# Substitutions in a nanobody against a MarR family transcriptional regulator

The target was a MarR family transcriptional regulator.

Target sequence: MTIYIQRIYDDTQIEGIRILVDRVWPRGISKDKANLDYWLKDIAPTSHLRKWFNHDPQLYAAFTEKYKKELRENEQQRQAFDELKSIIKQSNQDIVLLFGSKDKDHNQAVVLQNSFY

Starting nanobody, numbered sequentially along the chain: QVQLVETGGGLVQPGGSLRLSCTASGFDLENARNNWVRQAPGKGLEWLSSIAAIGASTTYADSVKGRFTISRDNAKNTLYLQMNSLQPDDTAVYFCARGPAPGRIGALVYWGQGTQVTVSS

A model of the two together, with the target as the first chain:
């Protein structure tokens, strides 16, 4: 079982359990065509943290530590993270964490993926 | 703290209809794929239908296509299965289940306790 990350806008879809980890629905993506197994919107960084980070790669290390703290301490984010852990633990399929950001290297999906390796 | 509760089962004559409900607590139903599964007496689990997270995309097993309709009311946090043209072979305990599908029961993460449907003259 492998945990992939993939931009939801990519034309090629990786096979697996499809989990969107953005807080806000990605612009231009049809809800029916997305064919999600999960939208774990509460797992995403808080709006405050996302605004502070503002996709700045120089802030990514600090963002990672702040986001991990949110996942431990914020009840809704912790519950969503516990659900992701349960899905991964019980699944015999690959996992695909979907995100909208253009920066494939500095986003919340990378932080989540790394939590399991 | 996640709970799924099925209701709406009962005794119905062949050719009749029933609507099953599954009410969730602890989760929003719309944020995950939801499924209907049944178990007939002395048989294994049979996946029947799923509805995708967020959207309205649905999938059905061949055995129920055209007779059963899955739907979701997000405001009531409730999943439905409208069952028409019921036959004795539809007699089973019906479960709702949250998790990835279609067609793979082993990946379903949360289950209800089930509601009995009996189709008999």
């Amino acid at each position: 079982m492998t945990i992939y990350i993939q931009r939801i806008y990519d034309d090629t879809q990786i096979e697996g359990i499809r989990i969107l980890v953005d807080r806000v629905w990605p612009r231009g993506i049809s809800k029916d065509k997305a064919n999600l197994d999960y939208w774990l919107k509460d797992i995403a960084p808080t709006s405050h943290l996302r605004k502070w980070f503002n996709h700045d790669p120089q802030l990514y290390a600090a963002f990672t530590e702040k986001y991990k703290k949110e996942l431990r301490e914020n009840e809704q984010q912790r519950q969503a993270f516990d659900e992701l852990k349960s899905i991964i633990k019980q699944s015999n399929q690959d996992i695909v964490l979907l995100f909208g950001s253009k920066d494939k290297d500095h986003n919340q999906a990378v932080v989540l993926q790394n939590s399991f390796y | 703290q996640v709970q799924l509760v099925e209701t709406g089962g009962g005794l119905v004559q062949p050719g009749g209809s029933l609507r099953l409900s599954c009410t969730a607590s602890g989760f929003d139903l719309e944020n995950a794929r939801n499924n209907w599964v049944r178990q007939a007496p002395g048989k294994g689990l049979e996946w029947l239908s799923s509805i995708a997270a967020i959207g309205a995309s649905t999938t059905y097993a061949d055995s129920v296509k055209g007779r059963f309709t899955i739907s979701r009311d997000n405001a009531k946090n409730t999943l439905y299965l409208q069952m028409n043209s019921l036959q004795p072979d539809d007699t089973a305990v019906y479960f709702c289940a949250r998790g990835p599908a279609p067609g793979r029961i082993g990946a379903l993460v949360y289950w209800g306790q089930g509601t009995q449907v009996t189709v008999s003259s």

All structures and binding effects here were computed, and confirming them would take experiments.

## Design 1: A53G+S57N

Both substitutions were in the binder's CDR2. A53 had made a backbone-to-backbone hydrogen bond with target L36 and rested against L36 and Y38, while the backbone of binder S57 had bonded to target D32.

According to the prediction, the pair made the binder worse at holding the target, so the starting sequence remained the running best. No reliable bound arrangement emerged. Glycine may have cost packing and loosened the loop, but its effect could not be separated from that of S57N.

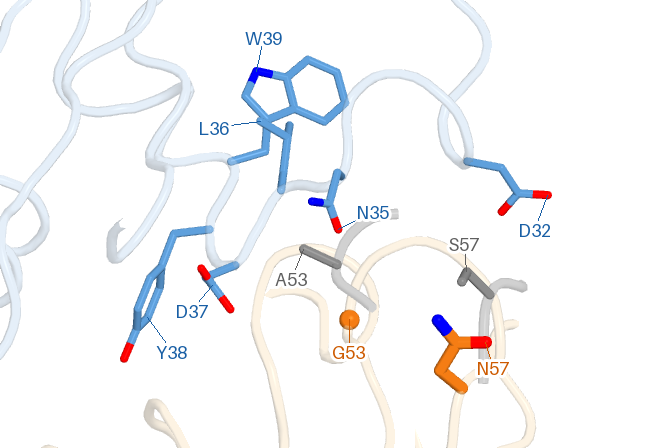
A53G+S57N near target D32 and N35 through W39, with old side chains in gray, new ones in orange and target residues in blue. Dashes in these pictures mark polar contacts in a single prediction; a bond that most other predictions lack is treated as absent in the text.

## Design 2: R33L

R33 in CDR1 had hydrogen-bonded to target N35 and engaged target D37 through packing, a backbone hydrogen bond and a salt bridge.

With R33L, the binder was predicted to bind less readily, and the substitution was dropped. Its placement on the target was uncertain. Leucine cannot pair with an aspartate's negative charge, so the loss of the salt bridge was a likely cause.

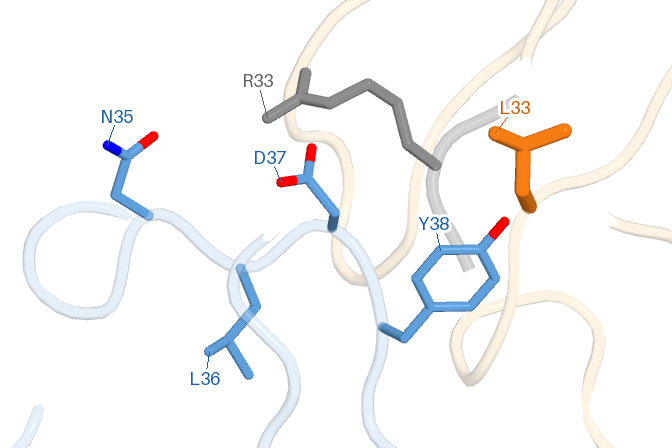
R33L beside target N35, L36, D37 and Y38.

## Design 3: S57Q

This substitution lengthened S57, the CDR2 residue whose backbone had bonded to target D32.

The variant's predicted affinity was similar to that of the running best, which stayed in place. Q57 lay against target D32 and hydrogen-bonded to its backbone, apparently trading one polar contact for another of about equal value.

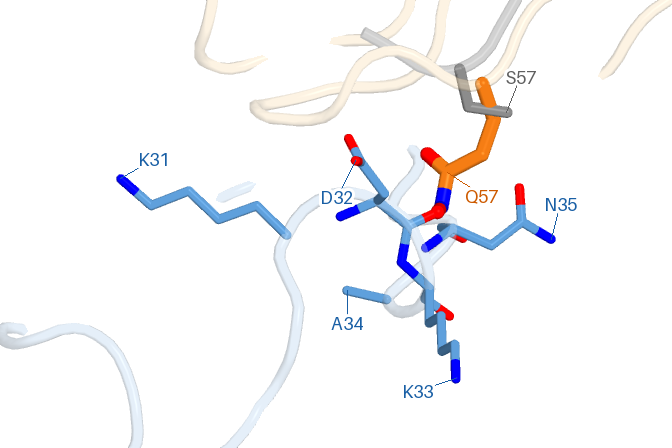
S57Q alongside target K31 through N35.

## Design 4: V109L

V109 in CDR3 had only grazed target Y38, S86 and Q90.

The prediction had V109L holding the target better, and it became the running best. L109 settled against I87 and Q90 on a target helix. Leucine reaches one carbon farther than valine, which probably turned a near miss into useful hydrophobic packing.

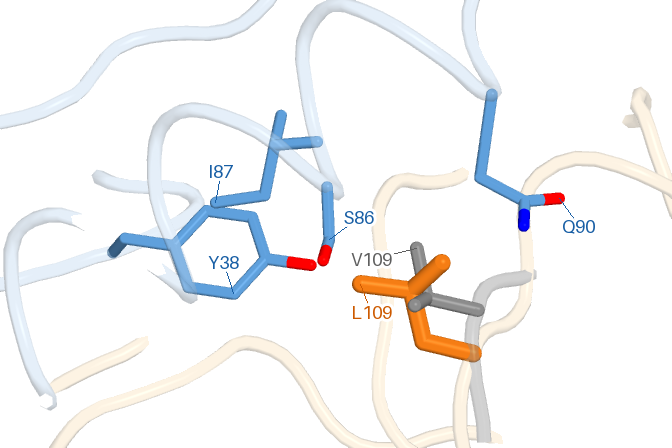
V109L with target Y38, S86, I87 and Q90.

## Design 5: A52R+R104N

A52 in CDR2 had rested on target N35, and R104 in CDR3 had both packed against and hydrogen-bonded to target N92.

Carrying this pair, the binder was expected to bind far more readily, and both substitutions joined V109L in the running best. R52 kept the contact with target N35 and added a hydrogen bond to its backbone, while binder N104 only skimmed target S91 and Q93. Elsewhere, binder A53 gained packing with target D37 and binder L109 with target S86, though binder R33 lost its bond to target N35. Another arginine plausibly suited the target loop bearing the acidic D37, but this design alone could not divide the credit.

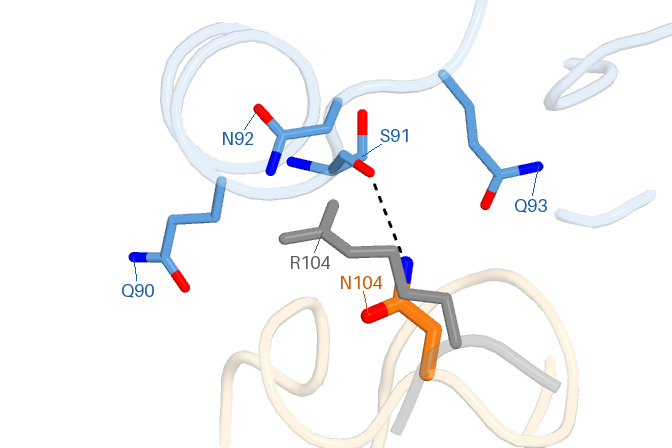
R104N near target Q90, S91, N92 and Q93.

## Design 6: A32F+A56S

A32 in CDR1 had sat against target Y38, and the backbone of A56 in CDR2 had bonded to target D32.

This variant's computed affinity was higher than that of the running best, so both substitutions were carried forward. F32 spanned target Y38 and L40, S56 kept the backbone bond, and binder P100 picked up a contact with target I87. The phenyl ring may have helped by covering more nonpolar surface, although neither substitution was tested alone.

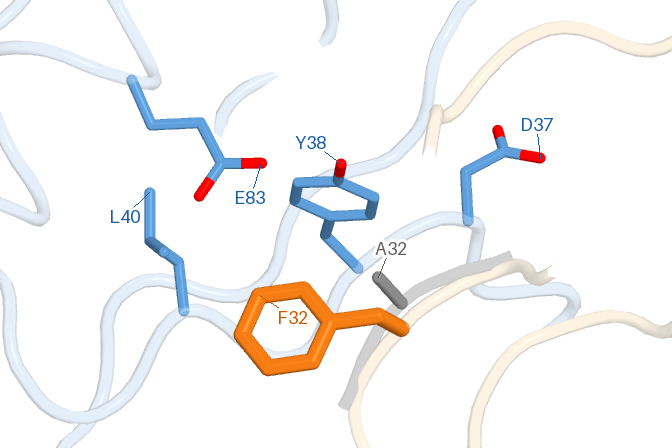
A32F among target D37, Y38, L40 and E83.

## Design 7: R33K+N104Y

Binder R33 still had its salt bridge, backbone bond and packing with target D37. Binder N104 had only fleeting contact with target Q90, S91 and Q93.

According to the prediction, the pair left the binder far worse at holding the target, and neither substitution was kept. K33 preserved the same kinds of contact with target D37, and Y104 packed against target Q90 and S91, so the contacts did not explain the drop. Lysine may have been a poorer partner for aspartate, or tyrosine may have strained CDR3.

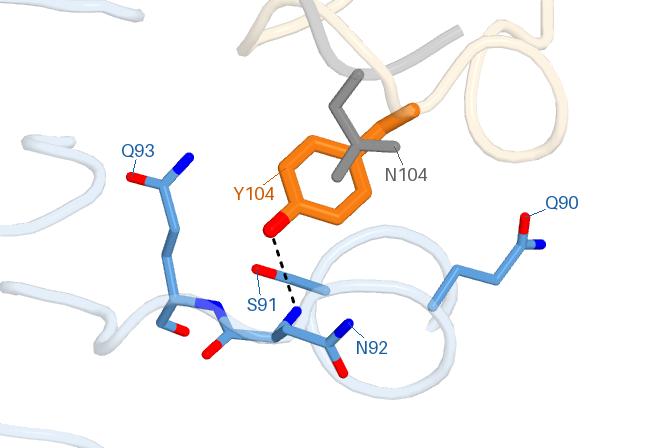
N104Y beside target Q90, S91, N92 and Q93.

## Design 8: R98N

R98, at the base of CDR3, had formed a salt bridge with E83 on the target helix.

With R98N, the binder was modelled as binding far less readily, so arginine stayed. N98 made no lasting contact with the target. Binder Y110 gained a hydrogen bond to target E83 and binder L109 gained packing with target I87, but these apparently could not replace a long, positively charged side chain reaching the glutamate.

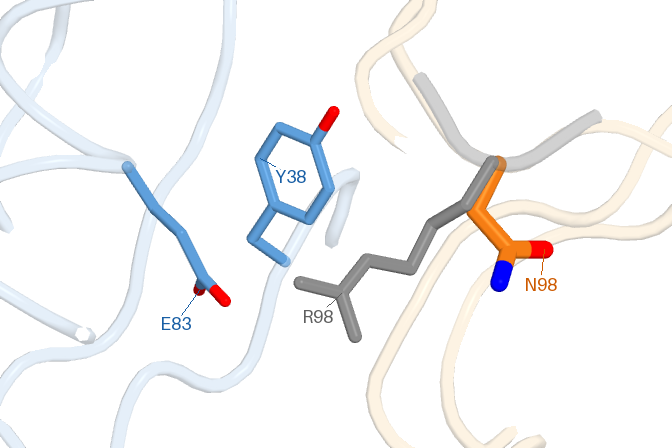
R98N with target Y38 and E83.

## Design 9: R52K+P100K

In the running best, binder R52 packed against target N35, bonded to its backbone and by now also formed a salt bridge with target D37. P100 in CDR3 nestled among target I17, Y38 and I87.

The variant's predicted affinity was far below that of the running best, and it was discarded. The complex could not be modelled with confidence. Lysine at 52 kept the charge but lacked arginine's broad hydrogen-bonding group, while lysine at 100 brought a charge to a largely hydrophobic patch. Either could have been responsible.

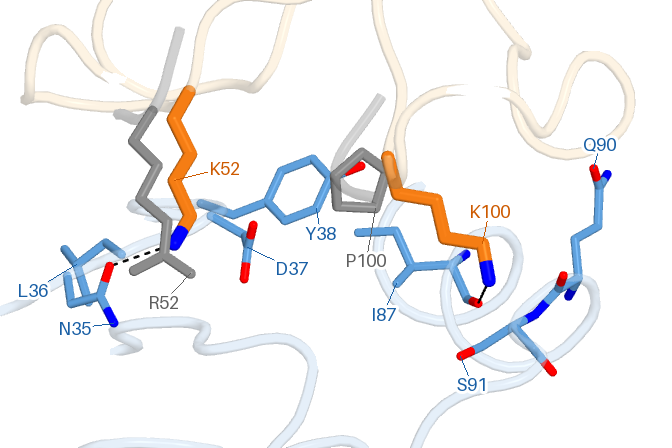
R52K+P100K with target N35 through Y38, I87, Q90 and S91.

## Design 10: G99W+P100A

G99 in CDR3 had just brushed target Y38, next to where binder P100 met target I17, Y38 and I87.

The calculation made this binder much worse at holding the target, leaving the running best unchanged. There was no dependable pose from which to read contacts. Tryptophan may have been too bulky, and replacing glycine and proline together could have reshaped the loop, since both have unusual backbone preferences.

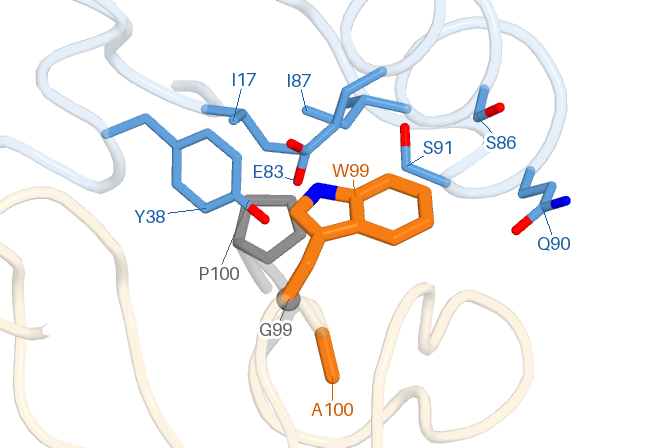
G99W+P100A laid onto the earlier design's pose, near target I17, Y38, E83, S86, I87, Q90 and S91.

## Design 11: R52A

This substitution restored the starting alanine in CDR2, removing the arginine that had engaged target N35 and D37.

Back with alanine, the binder was predicted to bind far less readily, and R52 was retained. No convincing bound structure was found. Because N104 remained in place, the result suggested that R52 had supplied much of the gain in design 5, probably through its hydrogen bonding and positive charge.

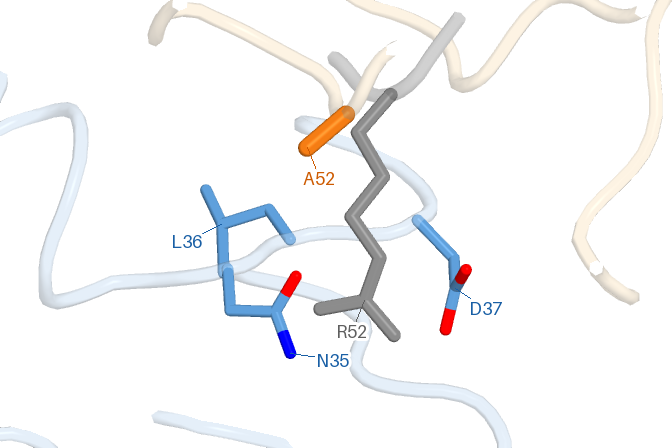
R52A next to target N35, L36 and D37.

## Design 12: N31Y

N31 in CDR1 had lain against target W39, with a hydrogen bond joining their backbones.

For N31Y, computed affinity was about level with the running best, and the substitution was not adopted. Y31 kept both interactions and also reached target K41, while binder N104 gained a hydrogen bond to target Q93. The preserved backbone pairing seemed to matter more than these additions.

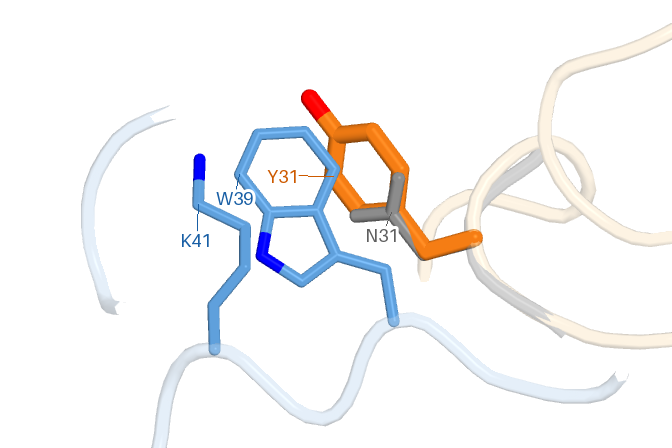
N31Y with target W39 and K41.

## Design 13: N31Y+A107H

This design again replaced binder N31, the partner of target W39, and also changed A107 in CDR3, which had scarcely reached target Q90.

By the prediction, the pair made the binder far worse at holding the target, and it was set aside. Y31 made the same contacts as before. H107 packed against target Q90 and S91 and hydrogen-bonded to the Q90 backbone. Since N31Y alone had been neutral, the likely cause was histidine, by itself or in combination. The added contacts did not account for the loss, though partly burying a polar ring may have been costly.

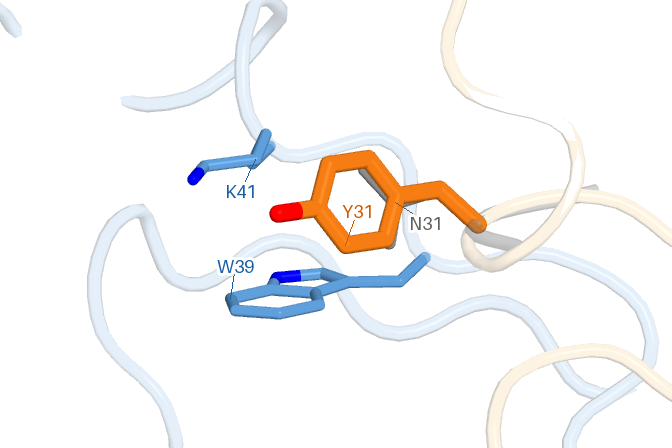
The N31Y substitution beside target W39 and K41.

## Design 14: P100E

Here binder P100, which had packed among target I17, Y38 and I87, was changed on its own.

With glutamate there, the binder was expected to bind much less readily, so proline stayed. E100 still touched target I17, bonded through its backbone to target Y38 and hydrogen-bonded to target Q93, but no longer met I87. Binder F32 lost target L40, and binder L109 shifted from target E83 to Q90. The new hydrogen bonds probably could not repay the loss of proline's rigidity and the cost of a charge near hydrophobic residues.

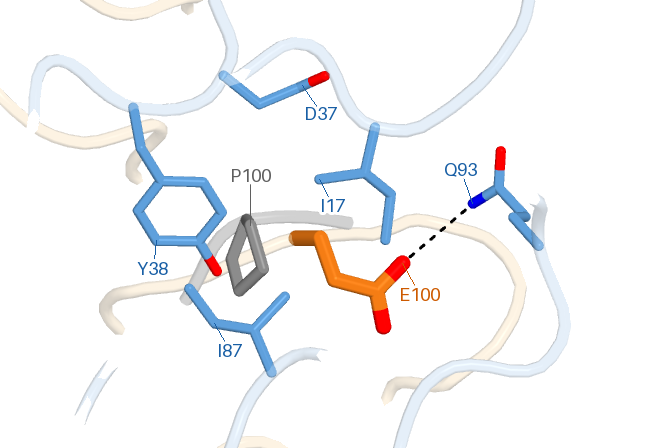
P100E among target I17, D37, Y38, I87 and Q93.

## Design 15: A107L

Binder A107, with its marginal contact to target Q90, was replaced by leucine.

The variant's predicted affinity was higher than that of the running best, and A107L was carried forward. L107 packed against target I87, Q90 and S91. Histidine had also reached the latter two, so size alone was an unlikely explanation. Leucine's nonpolar character and its contact with target I87 more plausibly made the difference.

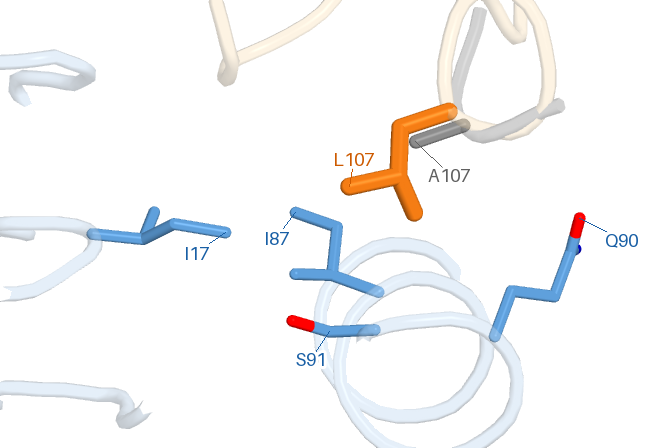
A107L with target I17, I87, Q90 and S91.

## Design 16: N31V

Valine replaced binder N31, which had packed against target W39 and paired with its backbone.

According to the prediction, N31V made the binder far worse at holding the target, and asparagine was kept. V31 paired instead with the backbone of target L36 and touched target W25, K31 and L36. Binder F32, R33 and A53 lost their packing with target L40, D37 and Y38, respectively. As the larger tyrosine had been tolerated, valine's branching close to the backbone may have pushed CDR1 out of register.

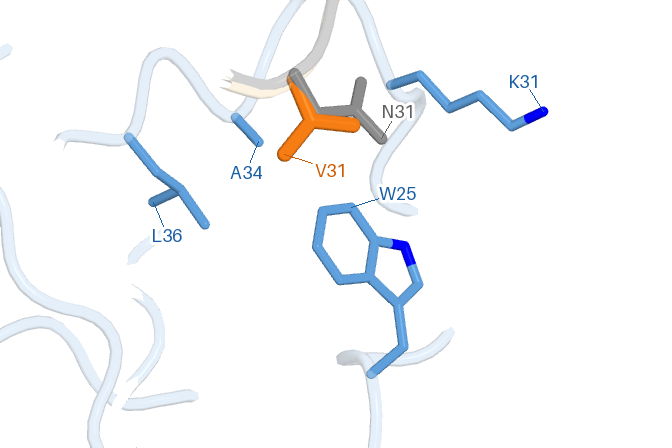
N31V with the old binder laid onto the new pose, near target W25, K31, A34 and L36.

## The overall best design

The best design came from design 15 and carried A32F+A52R+A56S+R104N+A107L+V109L. It was predicted to bind far better than the starting nanobody, with a confidently modelled interface.

Final sequence: QVQLVETGGGLVQPGGSLRLSCTASGFDLENFRNNWVRQAPGKGLEWLSSIRAIGSSTTYADSVKGRFTISRDNAKNTLYLQMNSLQPDDTAVYFCARGPAPGNIGLLLYWGQGTQVTVSS

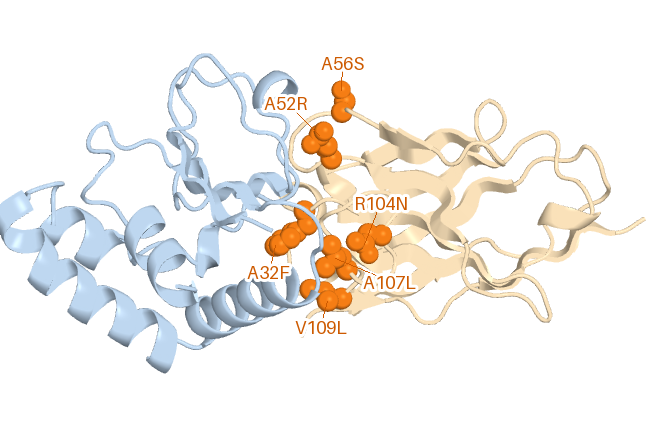
The whole final complex, with the target in pale blue, the binder in pale orange and side chains that differ from the start as orange spheres.

## What this target wanted from a binder

The predictions favored backbone pairing along the target loop from N35 to L40, with binder N31, R33 and A53 bonded to target W39, D37 and L36, respectively. They also favored arginines facing the target's acidic residues: binder R33 and R52 at target D37, and binder R98 at target E83.

Around those anchors, the predictions favored nonpolar packing. Binder P100 fitted among target I17, Y38 and I87, and leucines at binder positions 107 and 109 covered the target helix. Binder I54, never varied, lay against target W25, K31 and W39. Binder F32 on target Y38 and L40, and binder S56 bonded to target D32, were supported only as a pair.

The changes to avoid, on these predictions, were replacing any of those arginines, disturbing P100, and putting valine at binder position 31 or, probably, histidine at 107. Glutamine at 57 and tyrosine at 31 were tolerated without gain. Extra contacts tended to help when they suited the local chemistry and left the backbone pairing intact.